# Editing a minibinder against a pRiA4b Orf3-like protein

The target was an archaeal plasmid pRiA4b Orf3-like domain-containing protein.

Target sequence: MGDKTIILDVEYLCSEEKITRRLELLEEQTLDDLHEAIIYHAFGWDDPHMYAFYMDNKSYSKNHKMEYASHPEGDGFTSEKQNSTETKLKNLKLEKKQKFLFVFDFGDDHMFSIKVKDFSETKEGTKYPTILEENGKAPEQYPDYDEE

Starting binder: MKTKEEKKEELRKKIEEILEKMKKGDFEEGLEELKELFKKNGIDEILTRKFVLLLYYYRNGPYERSIRRFIRKIVNELQ

A model of the two together, with the target as the first chain:
């Protein structure tokens, strides 16, 4: 019996061109593993930044329980540990067609919509995460915005 | 009466002044000064906390672009 996997459709939201990637991860892998698969592998960017996932599909959600952060806050406002990207995908209890949001780099706000496409099982000889489909060319990590 | 753009530029300049003082002196005092500035200008608390975290983790790295871009985001929240 193969290990369980999750197939995710990722769409980059900050371009007029349609840019998508279909990824497959082990359900035992984390949101941090998903961030690495998107940023460093599927998009080929080099520079790390702070990031977060918003399970209610709202960027910078006011519902802090829906935020899974790369650097969870310990600011003394709450005594409990914030949700972190070390959370395993299986613990999110994802459902088919569910959408959530990924924000990478709080300065440039690179935003990705992630949709649960399907659940599957591992294939022998495949390393996970893996890229199943690619559409559109990934933009440069640091686009030339208007100066301010 | 100040225009919306004049208010944004004033806020940007005050943020940059505080950041410059933080480079030369007391980092923690600068963070508290930023929090108070943002509160007085009605900046969203979530954005304030994210900016403070970004400054805390990025203060010793080559992340000036991310800081500058975040400042733009903050001033654009001004009504």
């Amino acid at each position: 019996m193969g290990d369980k996997t999750i197939i995710l459709d990722v769409e980059y939201l900050c371009s007029e061109e349609k840019i998508t990637r279909r990824l497959e991860l082990l359900e035992e892998q984390t949101l941090d593993d998903l961030h690495e698969a998107i940023i460093y592998h599927a998009f080929g960017w080099d520079d790390p930044h702070m990031y977060a996932f918003y399970m209610d599909n709202k960027s910078y959600s006011k519902n802090h329980k829906m935020e899974y952060a790369s650097h969870p806050e310990g600011d003394g406002f709450t005594s409990e540990k914030q949700n972190s990207t070390e959370t395993k995908l299986k613990n999110l209890k994802l459902e088919k067609k569910q959408k959530f949001l990924f924000v990478f780099d709080f300065g440039d706000d690179h935003m990705f919509s992630i949709k649960v496409k399907d659940f599957s099982e591992t294939k022998e000889g495949t390393k996970y995460p893996t890229i199943l489909e690619e559409n559109g060319k990934a933009p440069e990590q640091y686009p030339d915005y208007d100066e301010e | 009466m100040k225009t919306k753009e004049e208010k944004k530029e004033e806020l940007r300049k005050k943020i940059e002044e505080i950041l410059e003082k933080m480079k030369k002196g007391d980092f923690e005092e600068g963070l508290e000064e930023l929090k108070e500035l943002f509160k007085k200008n009605g900046i969203d608390e979530i954005l304030t906390r994210k900016f403070v975290l970004l400054l805390y983790y990025y203060r010793n790295g080559p992340y000036e672009r991310s800081i500058r871009r975040f400042i733009r985001k903050i001033v654009n929240e001004l009504q």

All structures and effects on binding were computed predictions, not measurements.

## Mutant 1: K7R and R72K

Binder Lys7, in helix 1, had no steady target contact, while Arg72, in helix 4, rested against target Glu148. Grafting both edits onto the starting binder improved its predicted grip, making this mutant the current lead. Arg7 stayed out of contact, but Lys72 formed a salt bridge with Glu148. That charge pairing may have helped, although neither edit was tested alone.

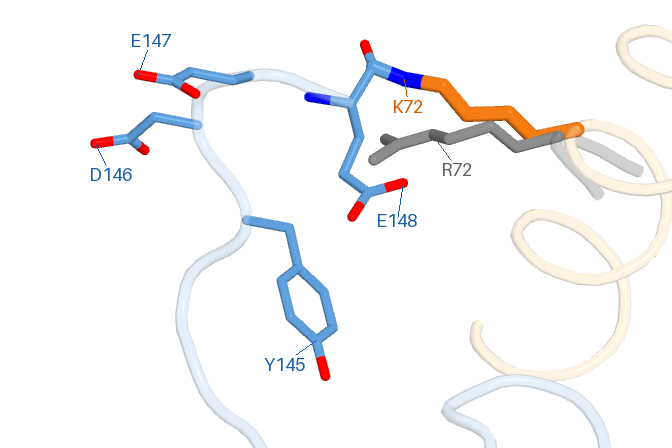
R72K beside target Tyr145, Asp146, Glu147 and Glu148, with the old side chain gray, the new one orange and target residues blue. Dashes in these pictures mark polar contacts in a single prediction; some don't hold up in repeat predictions, and the text doesn't count them.

## Mutant 2: Y63H and R69S

Binder loop residue Tyr63 lay against target His49. Arg69, in helix 4, touched target Gly107 and Tyr145 and paired with Asp108. With both edits present, the modelled hold loosened greatly. His63 only grazed the target, while Ser69 kept the Gly107 contact and hydrogen-bonded to Asp108. Lost aromatic packing and the missing salt bridge could each have contributed.

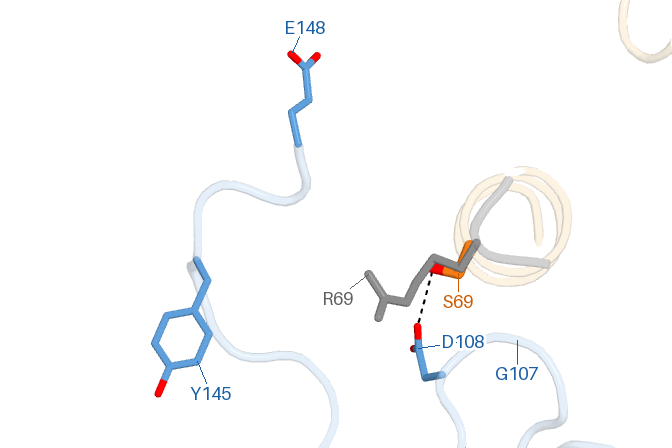
R69S with target Gly107, Asp108, Tyr145 and Glu148.

## Mutant 3: Y57K and Y63Q

Binder Tyr57, in helix 3, contacted target Met50 and His71, and binder Tyr63 met target His49. After these edits, the complex was predicted to form far less readily. Lys57 retained the old partners, but Gln63 had no steady contact, and binder Tyr58 left Met50. The target's His49–Met50 loop may favor aromatic rings over flexible polar chains at one or both edited sites.

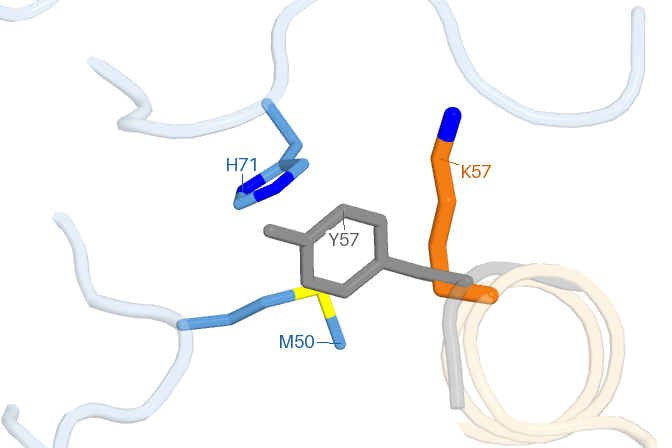
Y57K with target Met50 and His71.

## Mutant 4: Y58L and F70L

Binder Tyr58, in helix 3, touched target Met50 and hydrogen-bonded to its backbone. Phe70, in helix 4, leaned on target Phe106. Putting both leucines into the current lead sharply weakened its computed grip. The mutant could not be placed reliably, so its contacts offered no explanation. Leucine lacks both an aromatic ring and a hydroxyl, and either absence might have mattered.

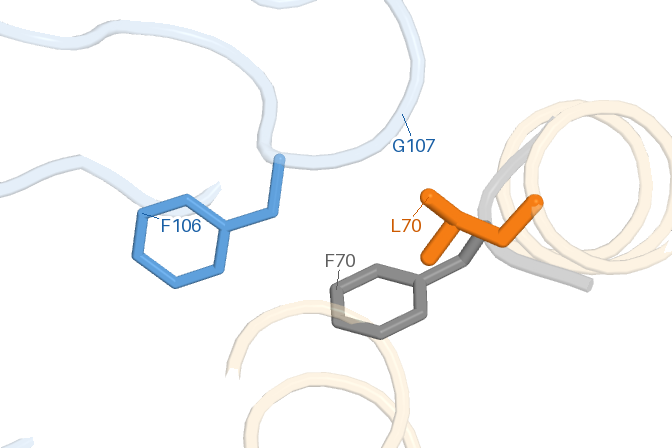
F70L with target Phe106 and Gly107.

## Mutant 5: I46V and R49S

In helix 3 of the current lead, Ile46 touched target Tyr60. Its neighbor Arg49 formed a salt bridge with target Asp75, hydrogen-bonded to His64 and Gln82, and lay against Phe77. With both edits in place, the predicted hold tightened, and both were carried forward. Val46 reached target Tyr60 and Lys62, whereas Ser49 had no steady partner. Valine may have fitted better, or arginine's bonds may not have repaid the cost of immobilizing a long, charged chain.

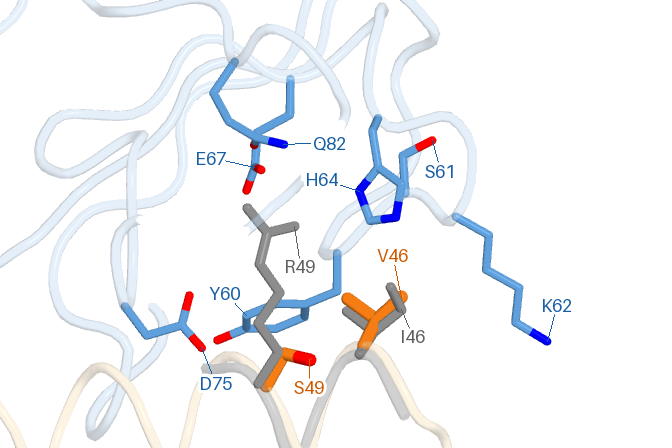
R49S and I46V near target Tyr60, Lys62, His64, Asp75 and Gln82.

## Mutant 6: K50W

Binder Lys50, in helix 3, ran alongside target Tyr60 and Phe106 and formed a salt bridge with Glu67. Once the binder underwent K50W, the complex was expected to form much less readily. Trp50 kept the aromatic neighbors, added target Met50, Ala52 and Ala69, and hydrogen-bonded to Glu67. The broader contact apparently could not make up for the lost charge, or the ring was too bulky.

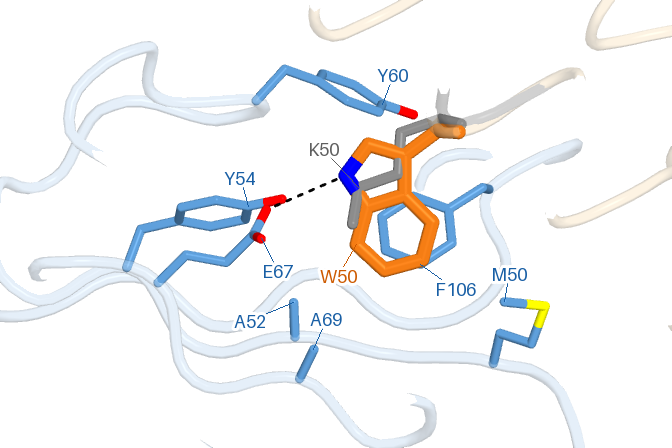
K50W among target Met50, Ala52, Tyr60, Glu67, Ala69 and Phe106.

## Mutant 7: L78V

Leu78, near the binder's C-terminus, had no lasting target contact. Grafting L78V onto the current lead left its predicted grip about the same, and the edit was not kept. Val78 was likewise outside the interface. A salt bridge from binder Arg68 to target Glu148 disappeared, which suggested that this pairing contributed little.

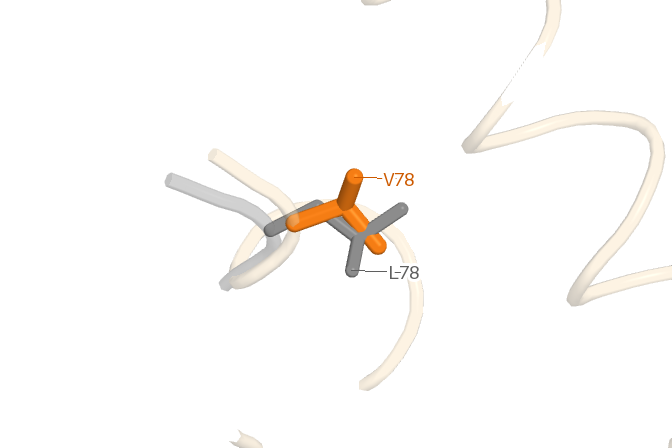
L78V, with no target residue close enough to draw.

## Mutant 8: S49K and L53V

In binder helix 3, Ser49 had no steady partner and Leu53 sat against target Met50. With these edits present, the modelled hold loosened. Lys49 found no partner either, while Val53 touched target Met50 and Glu73. Valine is shorter than leucine and less favorable in a helix, a possible cost that could not be separated from the lysine's effect.

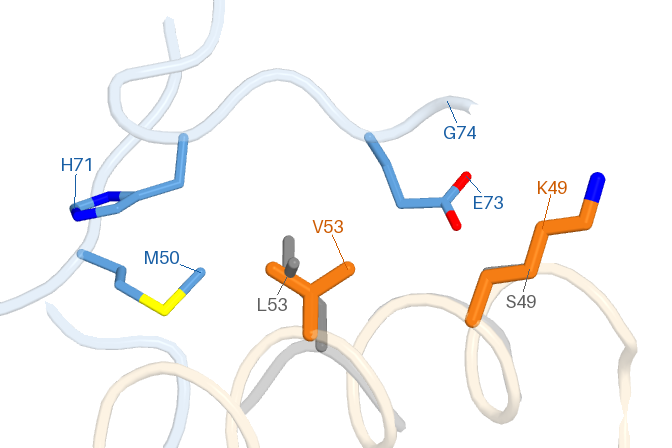
L53V and S49K near target Met50, His71, Glu73 and Gly74.

## Mutant 9: F70L and K72R

Binder Phe70 and Lys72 contacted target Phe106 and Glu148, respectively. Following both edits, the complex was predicted to form far less readily. Leu70 still met Phe106, Arg72 only brushed the target, and binder Leu47 and Lys73 both lost contact with target Tyr60. Since the starting binder had accommodated Arg72, the likelier cause was removal of the phenylalanine ring, which may have supported the surrounding contacts.

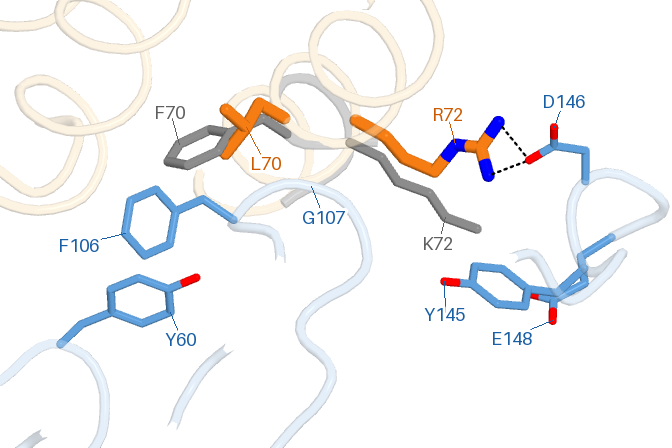
K72R and F70L near target Tyr60, Phe106, Tyr145 and Glu148.

## Mutant 10: L47I and R69V

Binder Leu47, in helix 3, touched target Tyr60, and binder Arg69 engaged target Gly107, Asp108 and Tyr145. Adding these edits to the current lead greatly loosened its computed grip. Ile47 scarcely reached Tyr60, and Val69 kept only Gly107. As in mutant 2, the result fitted a need for a long, positive side chain at position 69, though the accompanying edit may also have hurt.

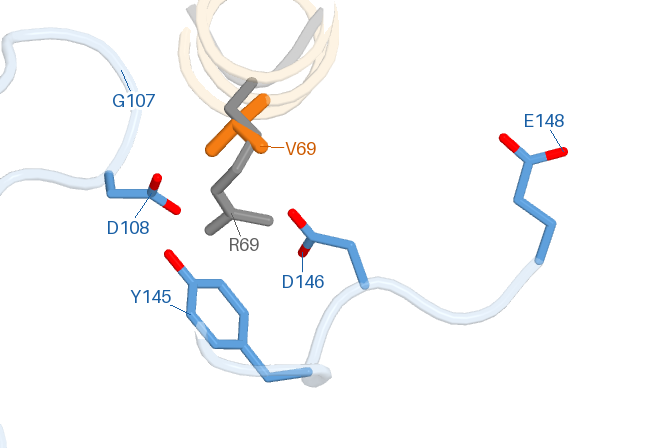
R69V near target Gly107, Asp108 and Tyr145.

## Mutant 11: K50F and R65F

Binder Lys50 paired with target Glu67 beside Tyr60 and Phe106. Arg65, in binder helix 4, paired with target Asp108, touched Tyr142 and hydrogen-bonded to the Pro143 backbone. With both phenylalanines present, the predicted hold weakened severely. No dependable bound arrangement emerged. Removing positive charges that had faced acidic target residues was a plausible cause.

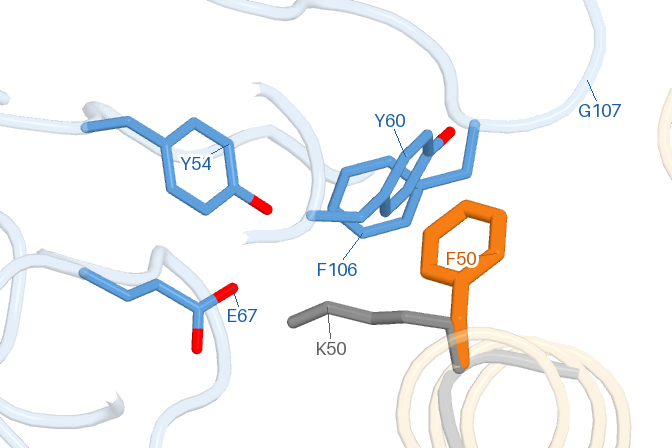
K50F laid onto the earlier design's pose, near target Tyr60, Glu67 and Phe106.

## Mutant 12: L53M and R65G

Binder Leu53 rested on target Met50, while binder Arg65 linked target Asp108, Tyr142 and Pro143. After the edits, the complex was expected to form much less readily. Met53 maintained the Met50 contact and added target Asp75, but Gly65 made no steady contact. Glycine removed the arginine's interactions and may have destabilized helix 4, making it the more likely source of the decline.

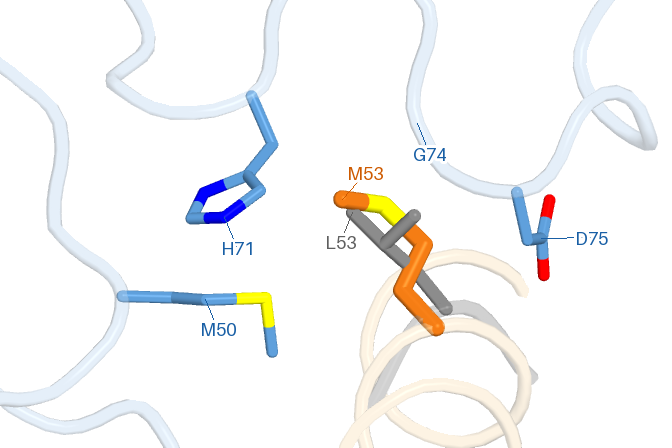
L53M with target Met50, His71, Gly74 and Asp75.

## Mutant 13: L53Q and K73Y

Binder Leu53 touched target Met50. Lys73, in helix 4, formed a salt bridge with target Asp109 and hydrogen bonds to Tyr60 and the Phe106 backbone. Grafting in both edits cost the current lead much of its predicted grip. Gln53 only skimmed the target, and Tyr73 merely lay against Tyr60. A nonpolar contact and a polar network had faded together, and either loss could have been responsible.

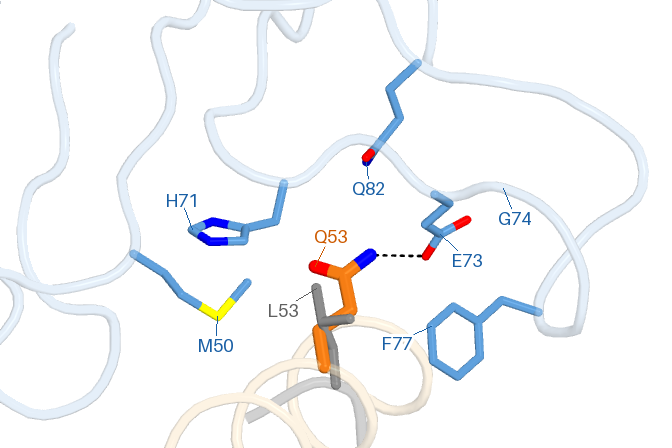
L53Q near target Met50, His71 and Gln82.

## Mutant 14: N60Y and E77Q

Neither Asn60, in binder helix 3, nor Glu77, in helix 4, contacted the target steadily. With both edits in place, the computed hold slackened. The new side chains also stayed off the target, so direct contacts did not explain the result. Binder Tyr63 did lose target His49, hinting at an indirect effect on the binder's loop.

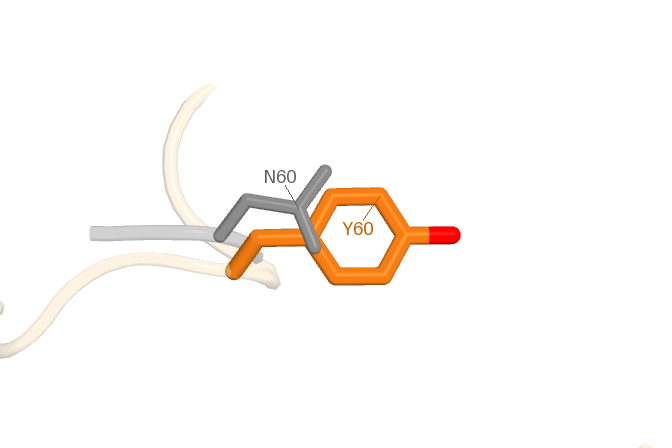
N60Y, with no target residue near enough to show.

## Mutant 15: Y58E

Binder Tyr58 lay against target Met50 and bonded to its backbone. When the binder underwent Y58E, the complex was predicted to form about as readily, and the current lead was retained. Glu58 preserved a hydrogen bond to that backbone and added another to target His49, while binder Leu54 and Tyr57 came against Met50. These contacts may have compensated for the missing ring.

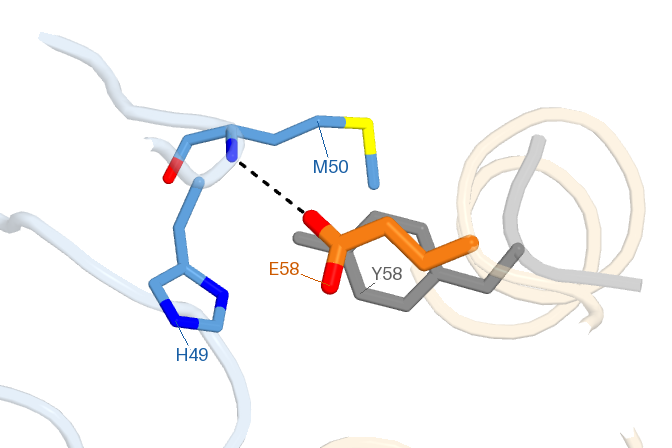
Y58E with target His49 and Met50.

## Mutant 16: Y58I and K73R

Binder Tyr58 engaged target Met50, and binder Lys73 joined target Tyr60, Phe106 and Asp109. Introducing both edits greatly loosened the modelled grip. The mutant's placement was too uncertain to interpret its contacts. Isoleucine's side chain cannot hydrogen-bond as tyrosine and glutamate had, and arginine, though still positive, may have fitted the lysine's site poorly.

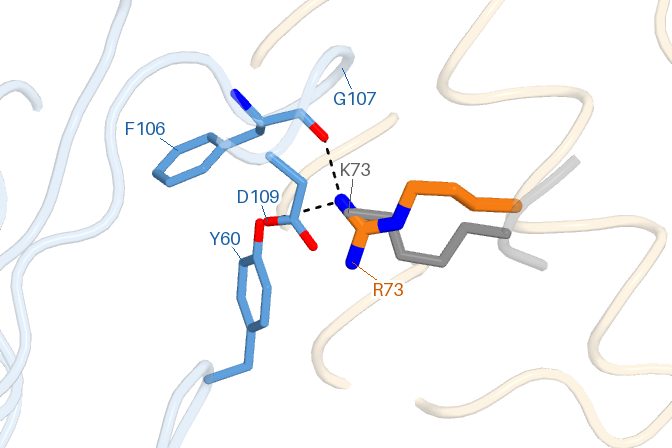
K73R with target Tyr60, Phe106, Gly107 and Asp109.

## Mutant 17: R65M and K72H

Binder Arg65 contacted target Asp108, Tyr142 and Pro143, while binder Lys72 touched target Glu148. With these edits present, the predicted hold was far looser. Met65 rested on target Tyr145 instead, and His72 had no stable partner. Every replacement of Arg65 had removed its charge and fared badly, suggesting that the Asp108 salt bridge mattered, although each came with another edit.

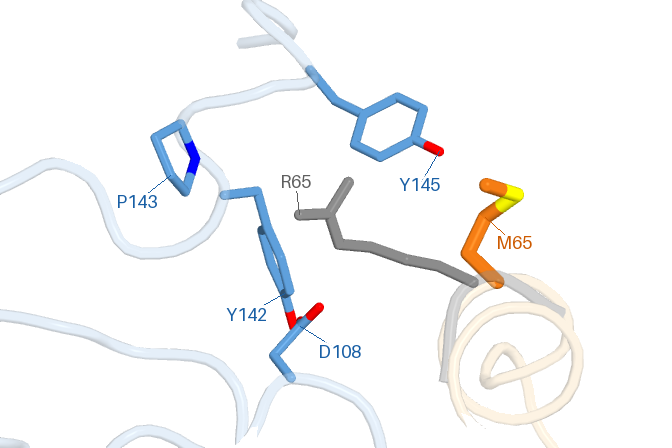
R65M with target Asp108, Tyr142, Pro143 and Tyr145.

## Mutant 18: K50R and R69I

Binder Lys50 and Arg69 formed salt bridges with target Glu67 and Asp108, respectively. After both edits, the complex was expected to form far less readily. Arg50 reproduced the lysine's contacts, and Ile69 still touched target Gly107 and Tyr145 but could not pair with Asp108. This pointed to the charge at position 69, without excluding a cost from the larger Arg50.

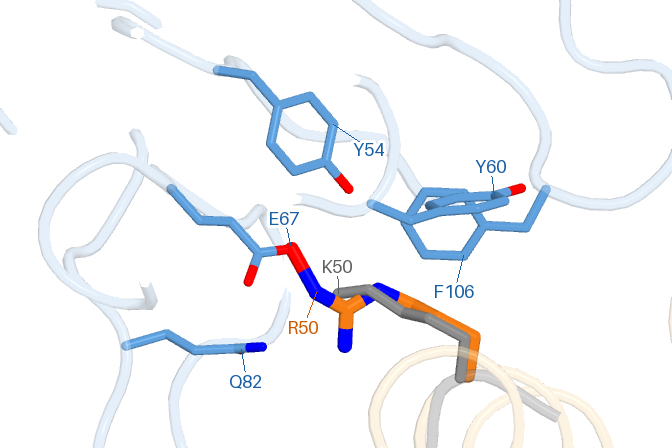
K50R near target Tyr60, Glu67 and Phe106.

## Mutant 19: P62K

Pro62, in the loop between binder helices 3 and 4, had no steady target contact. Grafting P62K onto the current lead improved its predicted grip, and the edit was kept. Lys62 made no steady contact either, but binder Leu54 and Tyr57 settled against target Met50 as binder Tyr58 let go. A freer loop may have allowed this adjustment, or the added charge may have suited the acidic target.

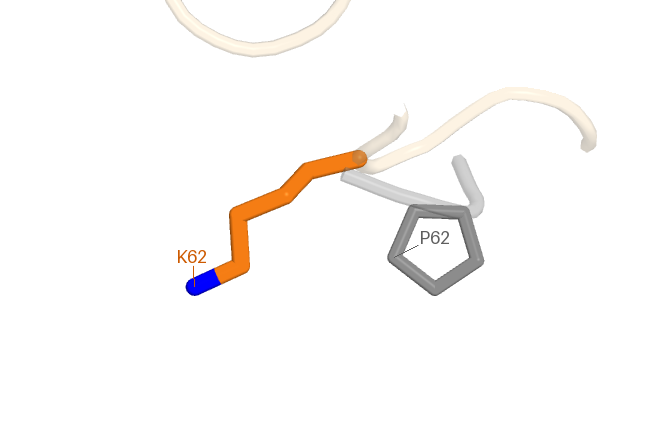
P62K, with no target residue within drawing range.

## What the predictions favor

Mutant 19 was the best design overall. It carried K7R, I46V, R49S, P62K and R72K, and was predicted to bind far better than the starting binder, with a confidently modelled interface.

Final binder: MKTKEERKEELRKKIEEILEKMKKGDFEEGLEELKELFKKNGIDEVLTSKFVLLLYYYRNGKYERSIRRFIKKIVNELQ

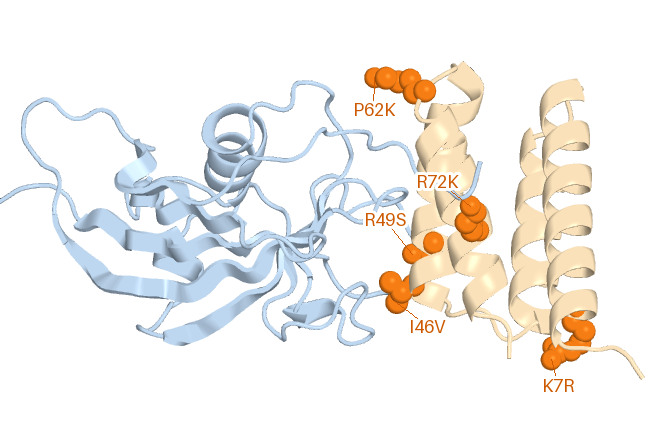
The final complex, with the target pale blue, the binder pale orange and side chains that differ from the start as orange spheres.

The predictions favored positive side chains facing the target's acids: binder Lys50 at Glu67, binder Arg65 and Arg69 at Asp108, and binder Lys73 at Asp109. Binder Ser66 added a hydrogen bond to target Asp105. Of these positions, only 50 was edited alone, so the case for 65, 69 and 73 rested on paired edits.

Nonpolar and aromatic side chains appeared to suit the rest of the interface. Binder Val46 and Leu47 met target Tyr60, and binder Leu53, Leu54 and Tyr57 gathered around target Met50. The rings of binder Tyr63 and Phe70 seemed worth keeping against target His49 and Phe106, respectively. Binder position 58 accepted tyrosine or glutamate, position 49 did well as serine alongside Val46, and position 62 favored lysine over proline.

The predictions argued against trading the central positive charges for neutral side chains, even ones that touch more of the target. With less certainty, they also disfavored removing the rings at binder positions 63 and 70, shortening Leu53 or making it polar, and placing an aliphatic residue at position 58.